Substitutions in an antibody Fv against a DsrE/DsrF-like protein

The target is a DsrE/DsrF-like family protein from Litorivicinus lipolyticus.

Target sequence: MIALVISAPWWERSATKAGLDLAMTLASFDLPFELFIQGQACAMQNRNAPKGHPAKALSSLALYGKSAWFTDTPGDWIEGATLVTAADMNARIRACTQVIRL

Starting Fv, numbered sequentially along each chain: VH: QVQLVQSGAEVKKPGASVKVSCKASGYSFLFYIVHWVRQAPGQRLEWMGWIIPIINYPRYSQKFQDRVTITRDTSTTTAYMELSSLRSEDTAVYYCALQPLKFLSIEISIWGQGTMVTVSS VL: DIVMTQSPDSLAVSLGERATINCKSSQSVFIPLFNQNALAWYQQKPGQPPNLLIYWASTRESGVPDRFSGSGSGTDFTLTISSLQAEDVAVYYCHQADYRTPTFGGGTKVEIK

Backbone model:
């Protein structure tokens, strides 16, 4: 199982965009992965995001069978965000065989 | 722009193996899909497989999956294709080529120069 | 695997005239999420690697002349060269970019009549 961990805020841009592109690509290829959105990257999950906001890319993951991911921050998030504690997130990441941090 | 330089021509006997290298000009290659495509003389392009270097994940054509291995080395920004149990029908030019690893990309936009592999007794 | 069938196998066209190359896929290459067809066209000149012309069925790659255009949807696609130039003598390939097993058409050789 591959873990994709996105931590950088989306307004700092290139790491977060690369992580979303990778997630969308893996999902479109029907390849297994787990997605973790933590720290300042959690703002990507904003339910009331305007056009062009990364939340639209995240919501599109469900069209490729990737309907859920883990987040460590509570908020008014789009559908698919599964709130877990930081400890639980770390345990889930540790259980993956490969970790890609972006 | 990323550039690809492939290893030189090879002459092999039936039953041998060949390993072709494809060196990219920089670490941006991690953010591409690396395809391997061959072309026998006077014949169509034939897809052999690809690798996603950043996650080290290969996929192979069903025709070749028993004989081909695609690998990469991130420190040298190089992809490799190894074809085993060579036959005379494997005489072809072998290309590596790059597709951007980004959402909504399908184009194979950057091609290596090709490596001629000749299989003869 | 999705089989790509090109026609004709070869085509002779006078300079300045229109060349039309057809490509048919055994299954739809339409991707609903993108509202786009996963189809590309490549030009290959002798002794050279393929060169990308068109992707997403109708999008020209940067630097490709306006005389090249792509059209079609689903299973039926067309590459058009509106006014053939001498440098357009080449073999043209369609390519479907299926996530699992990308495949190429058999090629169409374009020559000057």
């Amino acid at each position: 199982m591959i873990a994709l961990v996105i931590s950088a805020p989306w307004w700092e841009r290139s790491a977060t965009k690369a992580g979303l592109d990778l997630a969308m690509t893996l999902a479109s290829f029907d390849l297994p992965f787990e997605l973790f959105i933590q720290g300042q990257a959690c703002a990507m999950q904003n339910r009331n995001a305007p056009k062009g906001h990364p939340a639209k890319a995240l919501s599109s993951l469900a069209l490729y069978g990737k309907s859920a991911w883990f987040t460590d921050t509570p908020g008014d998030w789009i559908e698919g965000a599964t709130l877990v504690t930081a400890a639980d997130m770390n345990a889930r990441i540790r259980a993956c065989t490969q970790v890609i941090r972006l | 722009q990323v550039q690809l330089v492939q290893s030189g021509a090879e002459v092999k006997k039936p039953g041998a193996s060949v390993k072709v290298s494809c060196k990219a000009s920089g670490y941006s290659f991690l953010f591409y899909i690396v395809h391997w495509v061959r072309q026998a003389p006077g014949q169509r392009l034939e897809w052999m497989g690809w690798i996603i270097p950043i996650i080290n994940y290969p996929r192979y054509s069903q025709k070749f999956q028993d004989r081909v291995t695609i690998t990469r080395d991130t420190s040298t920004t190089t992809a490799y294709m190894e074809l085993s149990s060579l036959r005379s029908e494997d005489t072809a030019v072998y290309y590596c080529a790059l597709q951007p690893l980004k959402f909504l990309s399908i184009e194979i936009s950057i091609w290596g120069q090709g490596t001629m592999v000749t299989v003869s007794s | 695997d999705i089989v790509m069938t090109q026609s004709p196998d070869s085509l002779a066209v006078s300079l300045g005239e229109r060349a039309t190359i057809n490509c048919k896929s055994s299954q739809s290459v339409f991707i609903p999420l993108f509202n786009q067809n996963a189809l590309a066209w490549y030009q290959q000149k002798p002794g050279q690697p393929p060169n990308l012309l068109i992707y997403w069925a109708s999008t020209r790659e940067s630097g490709v002349p306006d005389r090249f255009s792509g059209s079609g949807s689903g299973t039926d696609f067309t590459l058009t060269i509106s006014s053939l130039q001498a440098e357009d003598v080449a073999v043209y390939y369609c390519h479907q970019a299926d996530y699992r097993t990308p495949t190429f058409g058999g090629g169409t050789k374009v020559e000057i009549k």

Every structure and binding outcome here is a prediction from modeled complexes, and none is measured.

1. Changing heavy leucine 104 to glycine, light valine 29 to leucine and light arginine 100 to lysine is expected to leave binding about as is. None of the three original residues holds a steady contact, and of the new ones only light Lys100 grazes the target, at Phe29 and Asp30. Heavy Phe103 loses its backbone hydrogen bond to target Asp21 at no evident net cost. The starting design remains the parent sequence, the best so far, on which the next candidate is built.

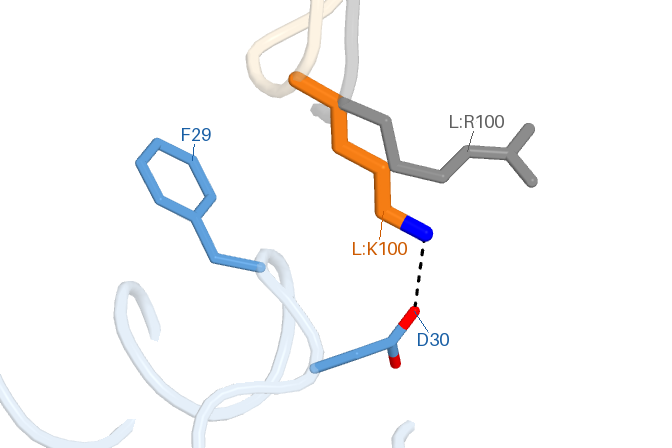
Light arginine 100 (gray) to lysine (orange), with target Phe29 and Asp30 in blue. The close-ups each come from a single predicted structure, whose polar contacts are dashed; a bond that most other predictions lack is treated as absent in the text.

2. For light phenylalanine 34 to tyrosine, the computed verdict is inconsequential. The phenylalanine rests against target Tyr64, while the tyrosine only brushes it, which suggests that little depends on this ring pairing. The parent sequence keeps Phe34.

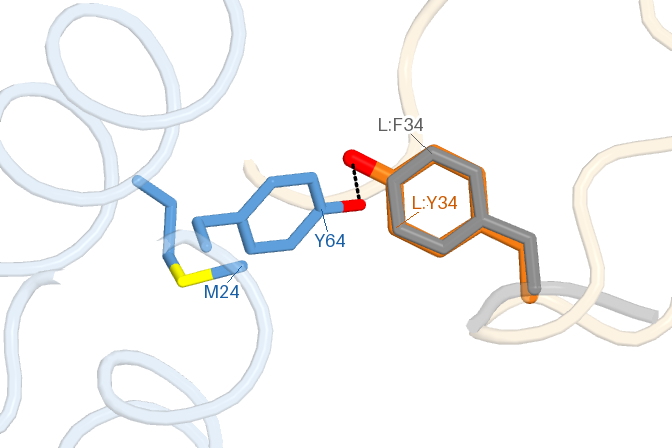
Light phenylalanine 34 to tyrosine, beside target Met24 and Tyr64.

3. Swapped into the parent sequence, light leucine 33 to isoleucine does not appreciably alter predicted binding. Both isomers lie against target Leu63 and Tyr64, so this hydrophobic patch seems indifferent to where the side chain branches. The leucine stays.

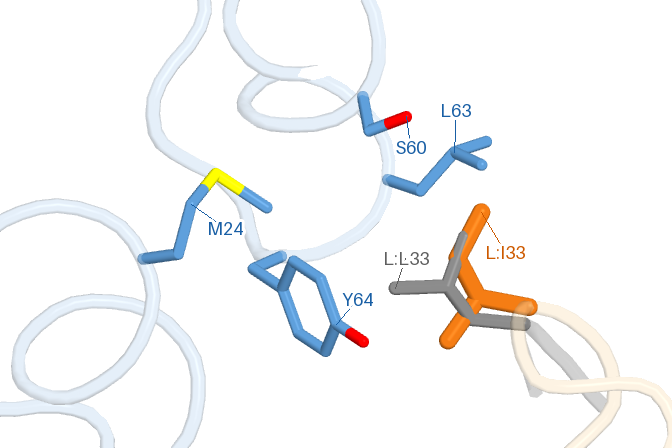
Light leucine 33 to isoleucine, with target Met24, Ser60, Leu63 and Tyr64.

4. Heavy leucine 101 to isoleucine is expected to improve binding. In CDR-H3, the leucine packs against target Thr25, while the isoleucine reaches both Thr25 and Leu22, one helical turn apart. Branching closer to the backbone probably fits this face of the helix better. Elsewhere, light Phe34 picks up target Ser28 and light Leu33 lets go of target Leu63. This candidate becomes the parent sequence.

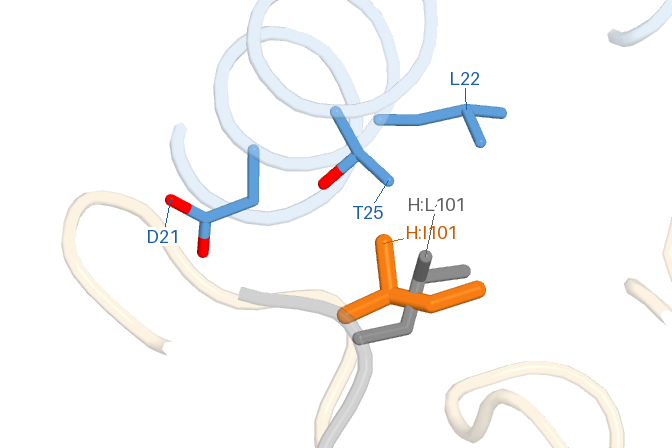
Heavy leucine 101 to isoleucine, next to target Asp21, Leu22 and Thr25.

5. This candidate combines four heavy substitutions: phenylalanine 31 to histidine, isoleucine 52 to methionine, isoleucine 55 to proline and isoleucine 101 to glutamine. The predicted verdict is strongly detrimental. Heavy Pro55 still meets target Ile2 and Ile100 and adds Leu26 and Leu31, but the backbone hydrogen bond to target Gln98 goes, plausibly because proline restricts the loop and lacks an amide hydrogen. Polar heavy Gln101 only skims target Leu22 and Thr25, His31 drops a faint contact with target Ala18, and Met52 keeps target Phe29 while adding Leu31. Heavy Ile54 also leaves target Leu22. New contacts elsewhere, including a hydrogen bond from heavy Arg59 to the backbone of target Asp30, do not compensate. No single substitution can be blamed, and all are discarded.

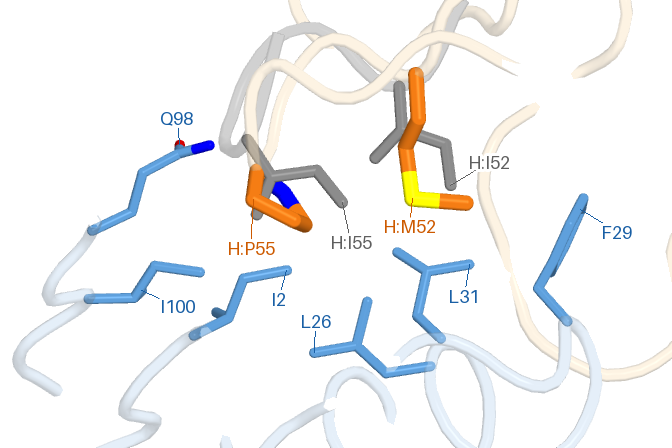
Heavy isoleucine 55 to proline and isoleucine 52 to methionine, among target Ile2, Leu26, Phe29, Leu31, Gln98 and Ile100.

6. Introduced together, heavy lysine 102 to asparagine, phenylalanine 103 to tyrosine and leucine 104 to glutamate, plus light proline 32 to arginine, boost predicted binding. Heavy Lys102 only grazes the target, whereas Asn102 hydrogen bonds to target Lys17, which heavy Glu104 also approaches. Removing a positive charge and adding a negative one probably suits that lysine. Heavy Tyr103 keeps the backbone hydrogen bond to target Asp21 and extends its packing from Met24 to Asp21 and Ala57. Light Arg32 lies against target Tyr64, as the proline does, and light Leu33 gains a backbone hydrogen bond to target Ser60. The credit cannot be divided, and all four enter the parent sequence.

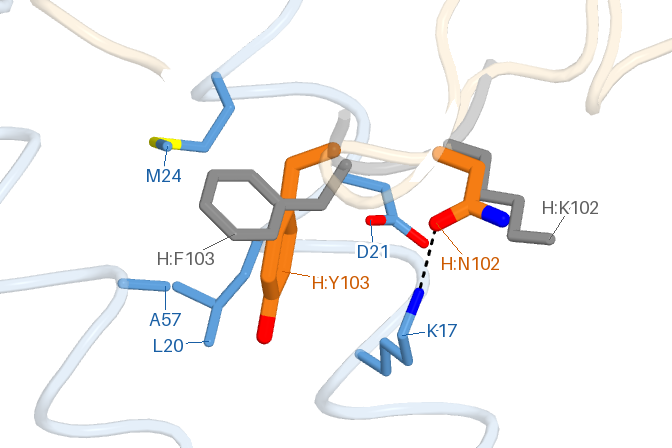
Heavy phenylalanine 103 to tyrosine and lysine 102 to asparagine, with target Lys17, Leu20, Asp21, Met24 and Ala57.

7. Heavy isoleucine 101 to glycine is expected to weaken binding. The isoleucine now sits against target Asp21 and Leu22, while glycine makes only glancing contact with Asp21 and Thr25. Removing the side chain likely leaves a gap and loosens the loop. Light Arg32 also loses target Tyr64, and light Leu33 loses its hydrogen bond to target Ser60. Heavy Ile101 is retained.

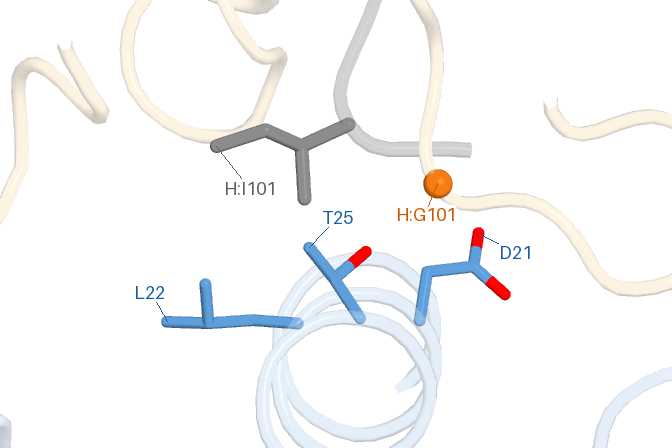
Heavy isoleucine 101 to glycine, facing target Asp21, Leu22 and Thr25.

8. For heavy isoleucine 33 to proline, heavy isoleucine 52 to lysine and light tyrosine 99 to asparagine, the computed verdict is severely detrimental. In the parent sequence all three positions press against target Phe29. The candidate yields no reliable bound arrangement, so its contacts cannot be read. A reasonable inference is that a proline, a charge and a small polar group together dismantle the hydrophobic pocket around that ring. None is kept.

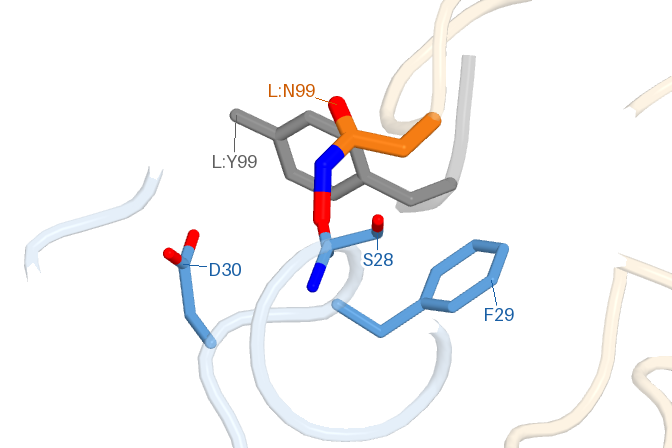
Light tyrosine 99 to asparagine, near target Ser28, Phe29 and Asp30.

9. Placed in the parent sequence, heavy phenylalanine 31 to methionine, heavy isoleucine 106 to phenylalanine and light aspartate 98 to lysine strengthen modeled binding. Heavy Ile106 has no lasting contact, but the larger Phe106 reaches target Thr25 and Phe29, and heavy Ile101 regains Thr25. Heavy Met31 preserves the packing against target Ala18, while light Lys98 newly brushes target Ser28. Fuller burial of the helix by the added ring is a plausible explanation, though that substitution is not tested alone. All three carry forward.

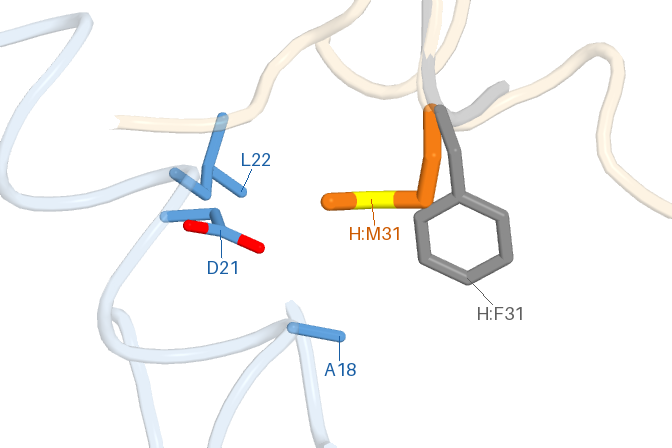
Heavy phenylalanine 31 to methionine, with target Ala18, Asp21 and Leu22.

10. Heavy isoleucine 33 to valine, heavy glutamate 107 to lysine and light isoleucine 31 to serine are expected to leave binding much the same. Heavy Val33 still meets target Phe29, so a smaller branched hydrophobe appears sufficient. The other two positions have no steady contact before or after. Heavy Phe106 trades target Thr25 for Ser28, and light Arg100 loses its packing and hydrogen bond with target Phe29, without a clear net penalty. The parent sequence is unchanged.

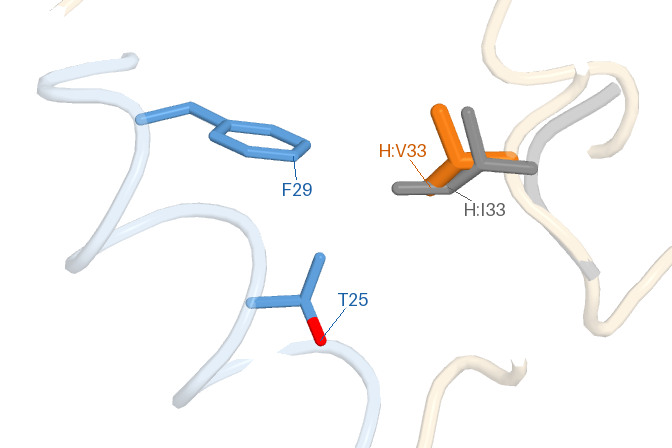
Heavy isoleucine 33 to valine, beside target Thr25 and Phe29.

11. With heavy isoleucine 52 to glutamine, heavy tyrosine 103 to isoleucine and light tyrosine 99 to leucine, the predicted verdict is strongly detrimental. Heavy Gln52 no longer holds target Phe29. Heavy Ile103 keeps target Asp21 and Met24 and finds His53, but gives up Leu20, Ala57 and the backbone hydrogen bond to Asp21. Light position 99 is marginal either way. Heavy Ile54, Ile55 and Ile101 each shed some packing too. The candidate probably weakens two anchoring regions at once, and it is dropped.

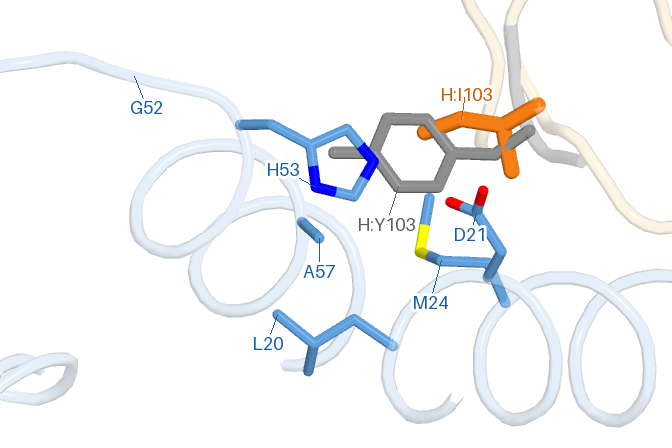
Heavy tyrosine 103 to isoleucine, among target Leu20, Asp21, Met24, His53 and Ala57.

12. Swapped in together, heavy isoleucine 55 to threonine, asparagine 102 to threonine and glutamate 104 to methionine, with light tyrosine 99 to methionine, impair predicted binding. On the target's strands, the smaller heavy Thr55 keeps Ile2 but loses Gln98 and Ile100. Target Lys17 loses both its hydrogen bond with heavy Asn102 and the salt bridge that heavy Glu104 makes in the parent sequence. Light Met99 gives up a faint contact with target Phe29. Lost packing and lost polar pairing may both contribute, and the parent sequence stands.

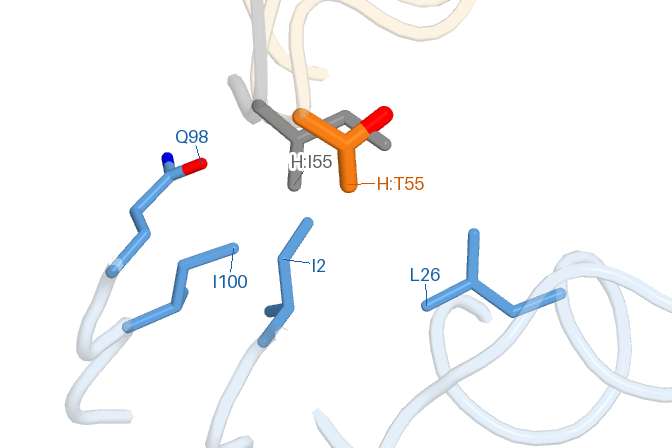
Heavy isoleucine 55 to threonine, with target Ile2, Leu26, Gln98 and Ile100.

13. Heavy phenylalanine 106 to tyrosine, light arginine 32 to phenylalanine and light leucine 33 to asparagine are expected to weaken binding. Light Leu33 nestles among target Met24, Ala27, Ser28, Ser60, Leu61 and Tyr64, whereas Asn33 keeps only Tyr64. Light Phe32 leaves target Tyr64 and merely grazes Leu63, and heavy Tyr106 loses target Thr25 and Phe29. Polar groups probably fit poorly in these largely hydrophobic sites, although the effects cannot be separated. The candidate is set aside.

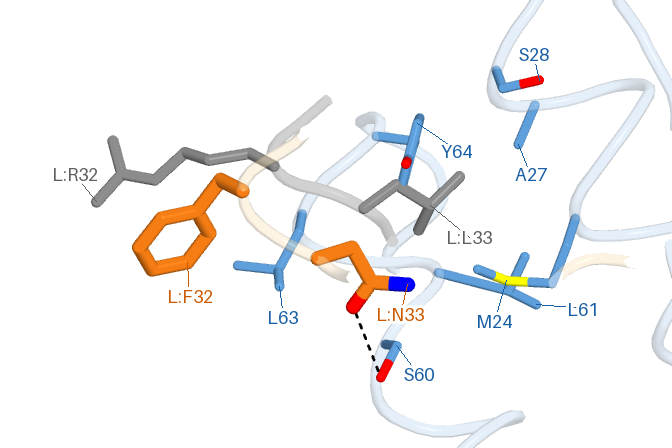
Light leucine 33 to asparagine and arginine 32 to phenylalanine, near target Met24, Ser28, Ser60, Leu63 and Tyr64.

14. For light isoleucine 31 to serine alone, the computed verdict is inconsequential, in line with candidate 10. Neither side chain engages the target steadily, and heavy Ile101 slips off target Thr25 without apparent cost. The substitution is not adopted.

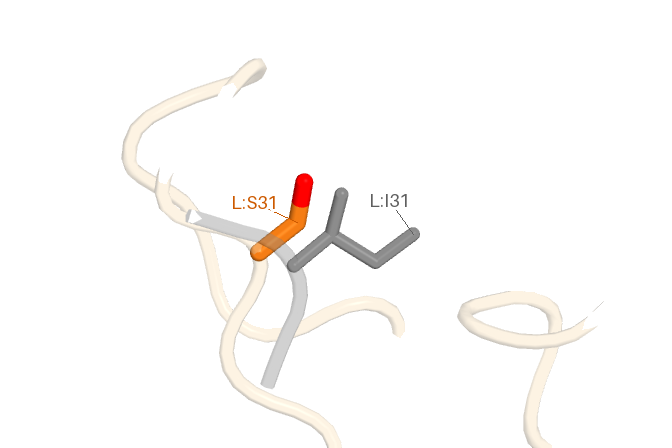
Light isoleucine 31 to serine, with no target residue near enough to draw.

15. Put into the parent sequence, light proline 102 to glutamate does not noticeably alter modeled binding. The proline has no steady contact and the glutamate only skims target Phe29, so this CDR-L3 position seems peripheral. The proline stays.

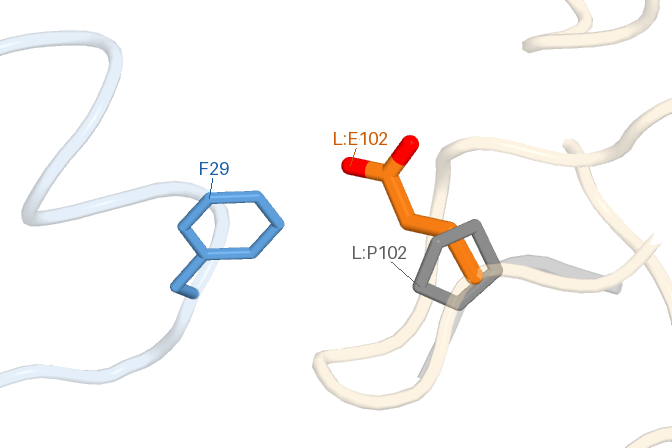
Light proline 102 to glutamate, near target Phe29.

The best design overall is candidate 9, which also carries the substitutions from candidates 4 and 6. It is predicted to bind far better than the start, with a confidently modeled interface.

Final sequence: VH: QVQLVQSGAEVKKPGASVKVSCKASGYSFLMYIVHWVRQAPGQRLEWMGWIIPIINYPRYSQKFQDRVTITRDTSTTTAYMELSSLRSEDTAVYYCALQPINYESFEISIWGQGTMVTVSS VL: DIVMTQSPDSLAVSLGERATINCKSSQSVFIRLFNQNALAWYQQKPGQPPNLLIYWASTRESGVPDRFSGSGSGTDFTLTISSLQAEDVAVYYCHQAKYRTPTFGGGTKVEIK

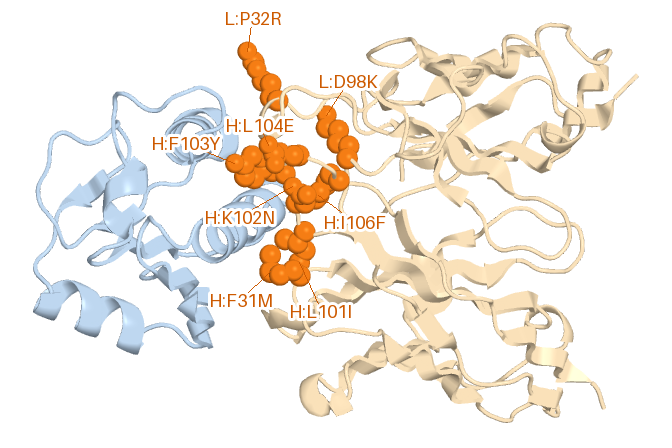
The final complex, with the target pale blue, the binder pale orange and side chains that differ from the start as orange spheres.

The predictions favor a binder that covers the target helix from Lys17 to Phe29 with mostly hydrophobic side chains. Target Phe29 is surrounded by heavy Ile33 (valine appears tolerated), Trp50, Ile52 and Phe106. Along the helix, isoleucine is preferred to leucine or glycine at heavy 101, and an aromatic residue at heavy 103 accompanies the backbone hydrogen bond to target Asp21. Heavy Ile54 and Ile55 supply aliphatic packing on the target's strands, and light Leu33 does so between target Met24 and Tyr64. Polar side chains are favored near target Lys17, as with heavy Asn102 and Glu104.

The predictions disfavor glycine at heavy 101. On the weaker evidence of combined substitutions, they also argue against proline at heavy 33 or 55, losing the ring at heavy 103, and added polarity at heavy 52, 55, 101 or 106 or at light 33.